# A helical minibinder against ribosomal protein uL6

The target is uL6, a protein of the large ribosomal subunit, from Bacillota.

Target sequence: MSRIGFKPVVLPEGVSVEIGESVVTVKGPKGELSVAYPSTVSVEVKDGKELVCHRKDEEIRTLEMHGTVRANIANAVKGVHEGFVKELEISGIGYRCEMRGTSLVLHVGFSHEVVVAPLDGVKITAKDETHIAVEGIDKQKVGQTAALIHDTKRPEPYGGKGIKYKGEVIIRKEGKRAAATSKK

Starting design, a 72-residue minibinder: GSEEEEFKRKFREELEERGRTITEIQEAFIAEVQELPPEISSALLLRFNRAMLAVHRGELPLEDVHEAVFGQ

Predicted complex (target, then binder):
Amino acid sequence: MSRIGFKPVVLPEGVSVEIGESVVTVKGPKGELSVAYPSTVSVEVKDGKELVCHRKDEEIRTLEMHGTVRANIANAVKGVHEGFVKELEISGIGYRCEMRGTSLVLHVGFSHEVVVAPLDGVKITAKDETHIAVEGIDKQKVGQTAALIHDTKRPEPYGGKGIKYKGEVIIRKEGKRAAATSKK
Amino acid sequence: GSEEEEFKRKFREELEERGRTITEIQEAFIAEVQELPPEISSALLLRFNRAMLAVHRGELPLEDVHEAVFGQ
């Protein structure tokens, strides 16, 4: 992340920013997000097309915040423009999910059902009994909501039973040989 | 705020109420926390969901959920 802070954030069509003293407000077709930034970082818009972050000194903490602020603004821009999606899949006989209002209900082998409410601004959809989508404009809240679902029943190494992120690589034949037989 | 403190007190009573299932406790919390301002409700929901996951796994007794959610 040593140079990420200087990289301009391209503002796509339909996305605008309002730069306040300590907060950048990012507005787009899917909504609005706010990104806080410290006094050691400044933010400007160039030509109405790019947002650039500057830092006031070379201290390590300032360098870290510089990169963090730029990354957070970039995520906010993408979020209000096109949104974020995390998809999860349930495997295992008798394991399933369903919607109950805005909350997800998981049946994954506990003695009782598990109810997971989405964080503010996040939507959970049970596409069917084994496929889940988590959507929203705030990347962190989408990730946190998806992680709560995933962590309810992480995939087992042998049977693959549990909840996985779509596209998550489950170490099975090759990694299973190393991981499963050598668990120490 | 006084709304959050009243919710905190009410939820302790609900956790101690005889005969309520874990599902009923979860659904009551979710329904009631949504009456709080969104920034407060989001923080409380995150902590509650994490605490209840620990309960589901047998890692946290149900009577300790109140401290896990409100005691930070």

The site spans a target strand around V115, the loops on either side of it, and a helix bearing Q144, L148 and T152. Binder helix 2 lies along the strand, while helix 3 meets the loops and the target helix. All structures and binding effects here are computed, not measured. Each step makes one mutation in the working design, the best sequence up to that point.

## Helix 3 against the target's loop and helix

The first step, S42D, is expected to enhance affinity greatly. Binder S42 hydrogen-bonds to the backbone of target D120. Aspartate keeps that bond, rests against target L119 and D120, and adds a salt bridge to target K141. Pairing a carboxylate with this lysine probably accounts for much of the gain, and S42D enters the working design.

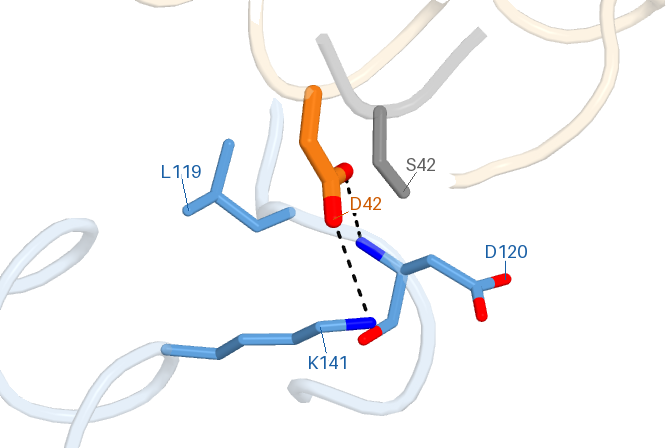
S42D beside target L119, D120 and K141, with the old side chain in gray, the new one in orange and target residues in blue. Dashes in these pictures mark polar contacts in a single prediction; the text goes by what most predictions agree on, which may be fewer bonds.

L53D is strongly disfavored by the calculation. Binder L53 lies against D151 and T152 of the target helix, whereas the aspartate variant has no reliable bound arrangement. Losing a nonpolar surface and bringing a negative charge near target D151 are both plausible causes. Leucine stays.

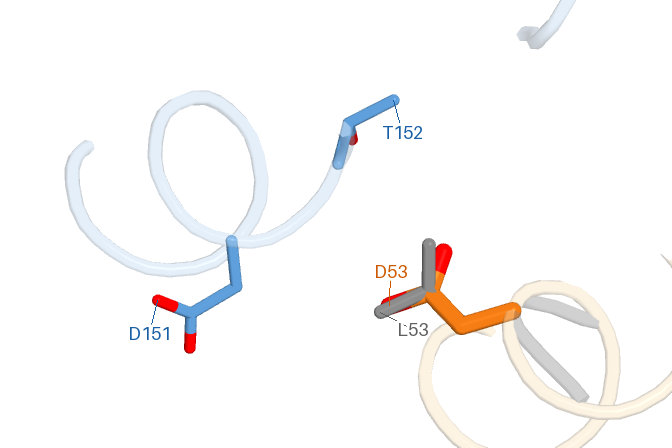
L53D, overlaid on the earlier design's pose, with target D151 and T152.

L45P is expected to reduce affinity sharply. Binder L45 touches target A117, and with proline the complex can no longer be modelled with confidence. Proline lacks the backbone NH that a helix needs, so it may distort helix 3 close to D42. The mutation is dropped.

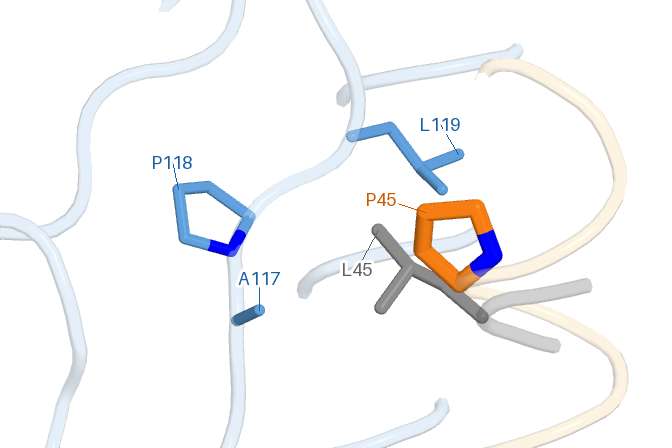
L45P with target A117, P118 and L119.

## Helix 2 along the target strand

The calculation disfavors Q26F. Binder Q26 hydrogen-bonds to the backbone of target E113 and V115 and also leans on V115. Phenylalanine preserves the packing but cannot make the bonds, which suggests that this exposed backbone needs a polar partner. Glutamine is retained.

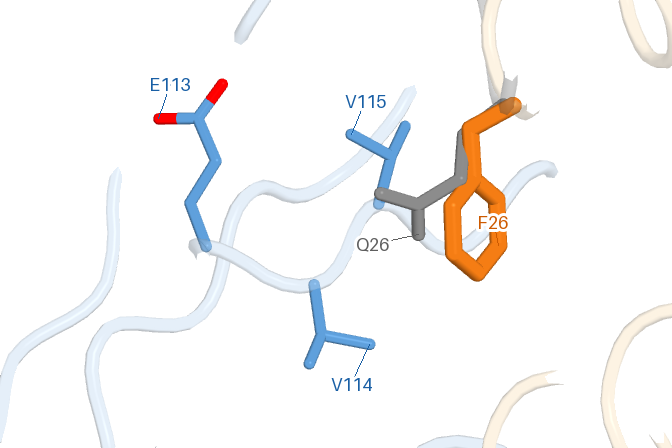
Q26F with target E113, V114 and V115.

Q26K, at the same position, is expected to reduce affinity by a wide margin. Lysine only grazes target E113, V114 and V115, and the backbone bonds disappear. Polarity alone is apparently insufficient: glutamine's amide can both donate and accept hydrogen bonds, while lysine's charged tip only donates and is costly to remove from water. The working design keeps Q26.

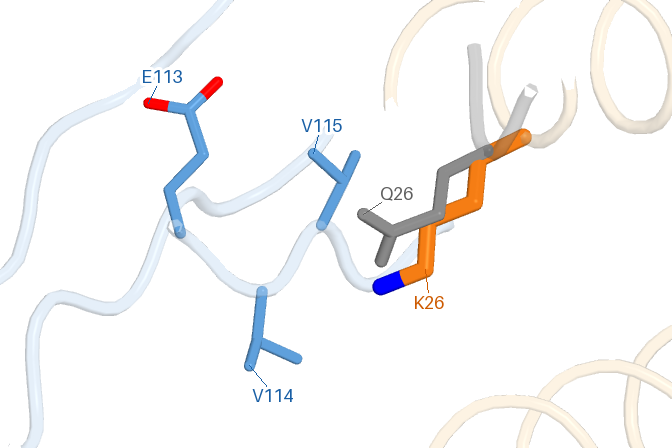
Q26K with target E113, V114 and V115.

## Helix 1 and the H112 loop

E4Y is strongly favored by the calculation. Neither glutamate nor tyrosine at this position in binder helix 1 makes a lasting contact with the target. Elsewhere, binder L53 gains contact with target F110, and binder H56 loses its hydrogen bond and packing with target H112. These shifts do not clearly explain the gain. The working design becomes E4Y/S42D.

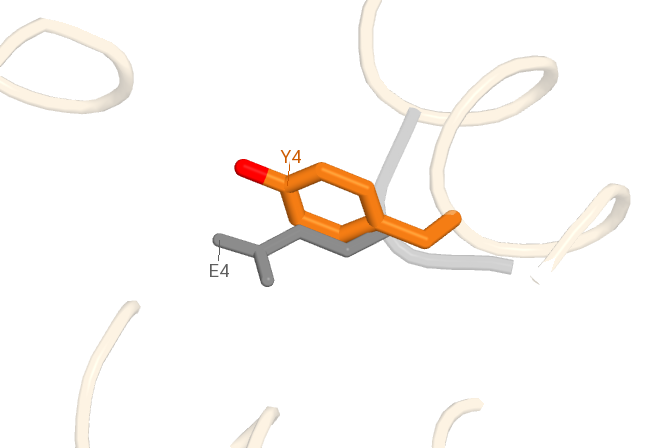
E4Y, with no target residue near enough to be drawn.

With I22E, a large reduction in affinity is expected. Both side chains at this helix 2 position sit against target H112, so the contacts alone give no reason. Possibly a charged carboxylate covers the histidine ring less well than nonpolar isoleucine does. I22 remains.

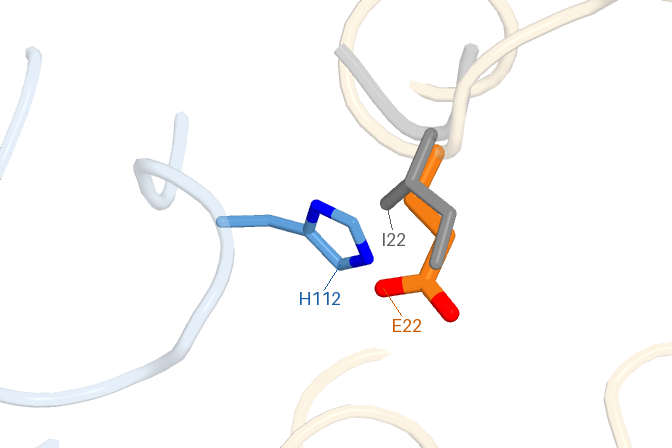
I22E with target H112.

## Helix 3 at the L119–D120 loop

L45V is heavily disfavored in the calculation. In the working design, binder L45 now rests on target L119. Valine touches both A117 and L119, but binder T23 loses its hydrogen bond to target E113. Since local contact survives, the cause may be shape: β-branched valine suits a helix less well than leucine, a milder form of the problem proposed for proline. Leucine is kept.

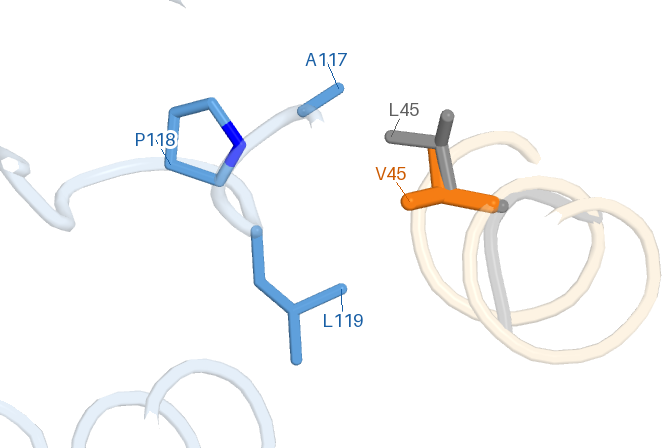
L45V with target A117, P118 and L119.

D42Q is expected to reduce affinity substantially. Glutamine still bonds to the backbone of target D120 and packs against that residue, but gives up the K141 salt bridge and the L119 contact. Among other shifts, binder P38 and L46 lose contact with target D120 and L119 respectively, and binder R57 comes near the like-charged target R154. As with serine, the backbone bond without the charge seems to be worth much less, and aspartate stays.

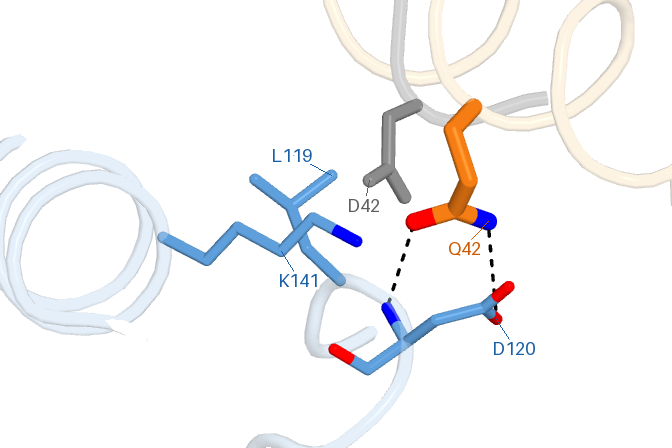
D42Q with target L119, D120 and K141.

For D42F, the calculation is again strongly unfavorable. It yields no dependable binding geometry, so new contacts cannot be assigned. A bulky ring can replace neither aspartate's bond to target D120 nor its pairing with target K141, which probably explains the loss. D42 is retained.

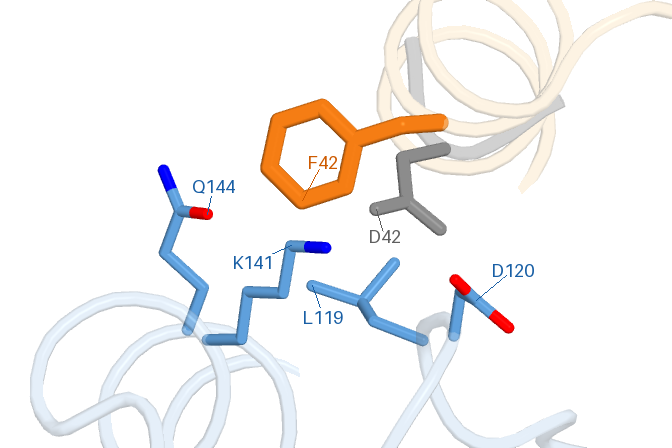
D42F with target L119, D120, K141 and Q144.

## Around target F110 and T102

H56F is expected to leave affinity about the same. Binder H56, in helix 3, nestles against target F110 and V114. Phenylalanine does likewise and also reaches target H112. Either ring appears adequate for this largely nonpolar patch, and the working design keeps histidine.

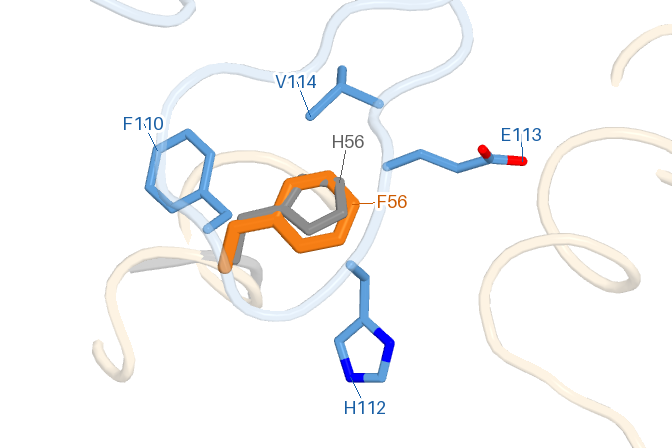
H56F with target F110, H112, E113 and V114.

The calculation is essentially indifferent to Q34R. Binder Q34, in helix 2, only brushes target A117, while the longer arginine forms a hydrogen bond to target T102. A bond at the rim may do little more than replace one to water. The mutation is not carried forward.

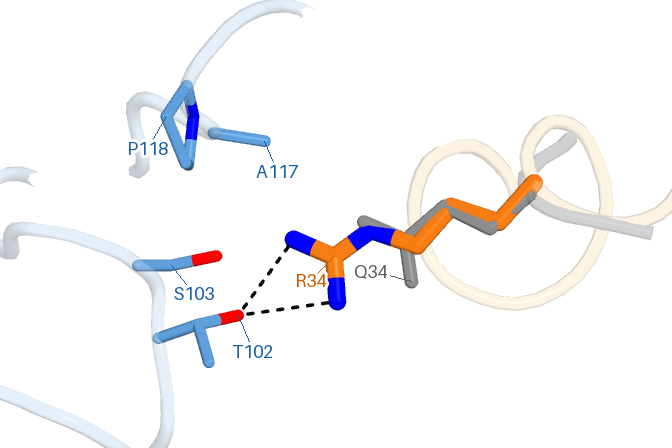
Q34R with target T102, S103, A117 and P118.

## Facing the target helix

L53F brings little change in expected affinity. Binder L53 contacts target F110 and T152, whereas phenylalanine lies across L148, D151 and T152. Other contacts are traded too: for example, binder H56 regains target H112 while binder R57 leaves target F110. Taken with L53D, this suggests that nonpolar bulk matters more here than exact shape. Leucine remains.

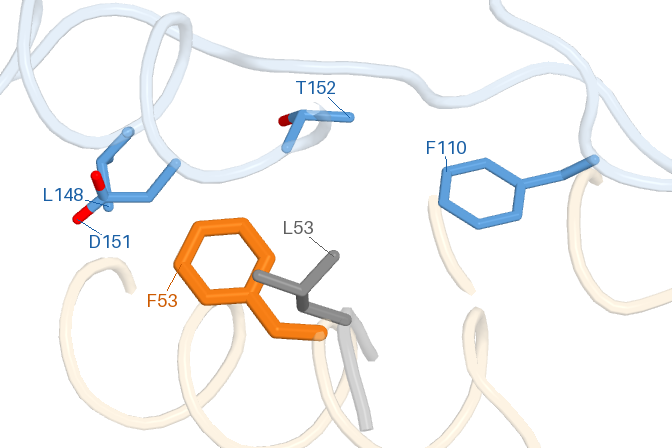
L53F with target F110, L148, D151 and T152.

N49Y is expected to reduce affinity greatly. Binder N49 sits against target L148, and the tyrosine variant cannot be placed reliably on the target. This position lies in the middle of the binding face of helix 3, where a large ring may not fit. Asparagine is kept.

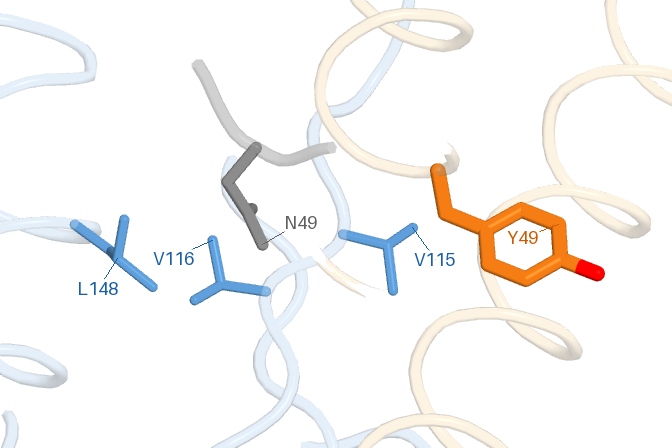
N49Y, overlaid on the earlier design's pose, with target V115, V116 and L148.

## The backbone of target E113 and V115

Q26N is disfavored by the calculation. Asparagine still touches target V115 but makes none of glutamine's backbone hydrogen bonds. Binder T23 also stops packing against target E113, and binder E27 loses its salt bridge to target R100, though it escapes the like charge of E113. Asparagine has the same amide on a chain one carbon shorter, so reach seems to matter as well as chemistry. Q26 stays.

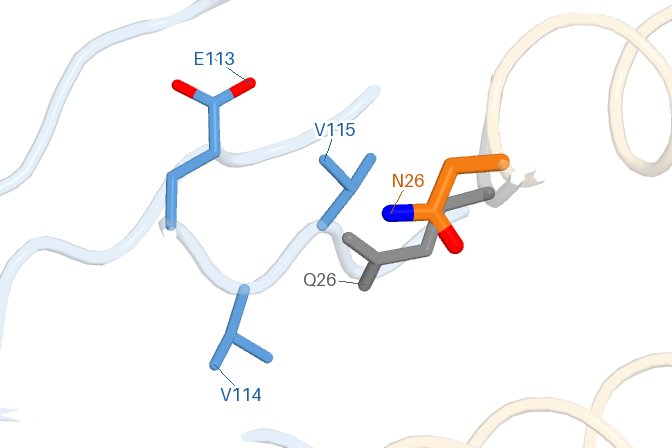
Q26N with target E113, V114 and V115.

## The interface as a whole

The best design is E4Y/S42D, which the calculation strongly favors over the start.

Final sequence: GSEYEEFKRKFREELEERGRTITEIQEAFIAEVQELPPEISDALLLRFNRAMLAVHRGELPLEDVHEAVFGQ

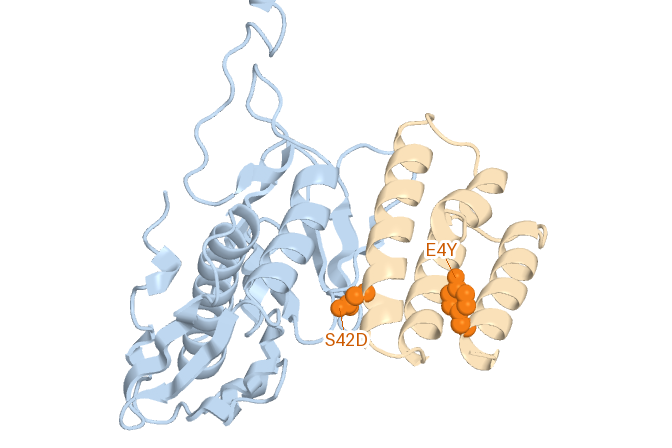
The whole final complex, with the target in pale blue, the binder in pale orange and the E4Y/S42D side chains as orange spheres.

The predictions favor a binder with polar anchors on both contacting helices. On helix 3, aspartate at 42 pairs with target K141 and bonds to the D120 backbone, and serine, glutamine and phenylalanine all fall far short. On helix 2, glutamine at 26 reaches the backbone of target E113 and V115, with bonds that asparagine, lysine and phenylalanine fail to make.

Around these anchors, the calculation prefers nonpolar packing: binder I22 on target H112, L45 on target L119, and leucine or phenylalanine at 53 against the target helix. It prefers compact asparagine to tyrosine at 49, beside target L148. Binder position 56 accepts histidine or phenylalanine, and 34 accepts glutamine or arginine. Tyrosine at 4 is favored, although it has no stable contact to explain why. The predictions argue against negative charge at 22 or 53, proline or valine at 45, and large rings at 26, 42 or 49.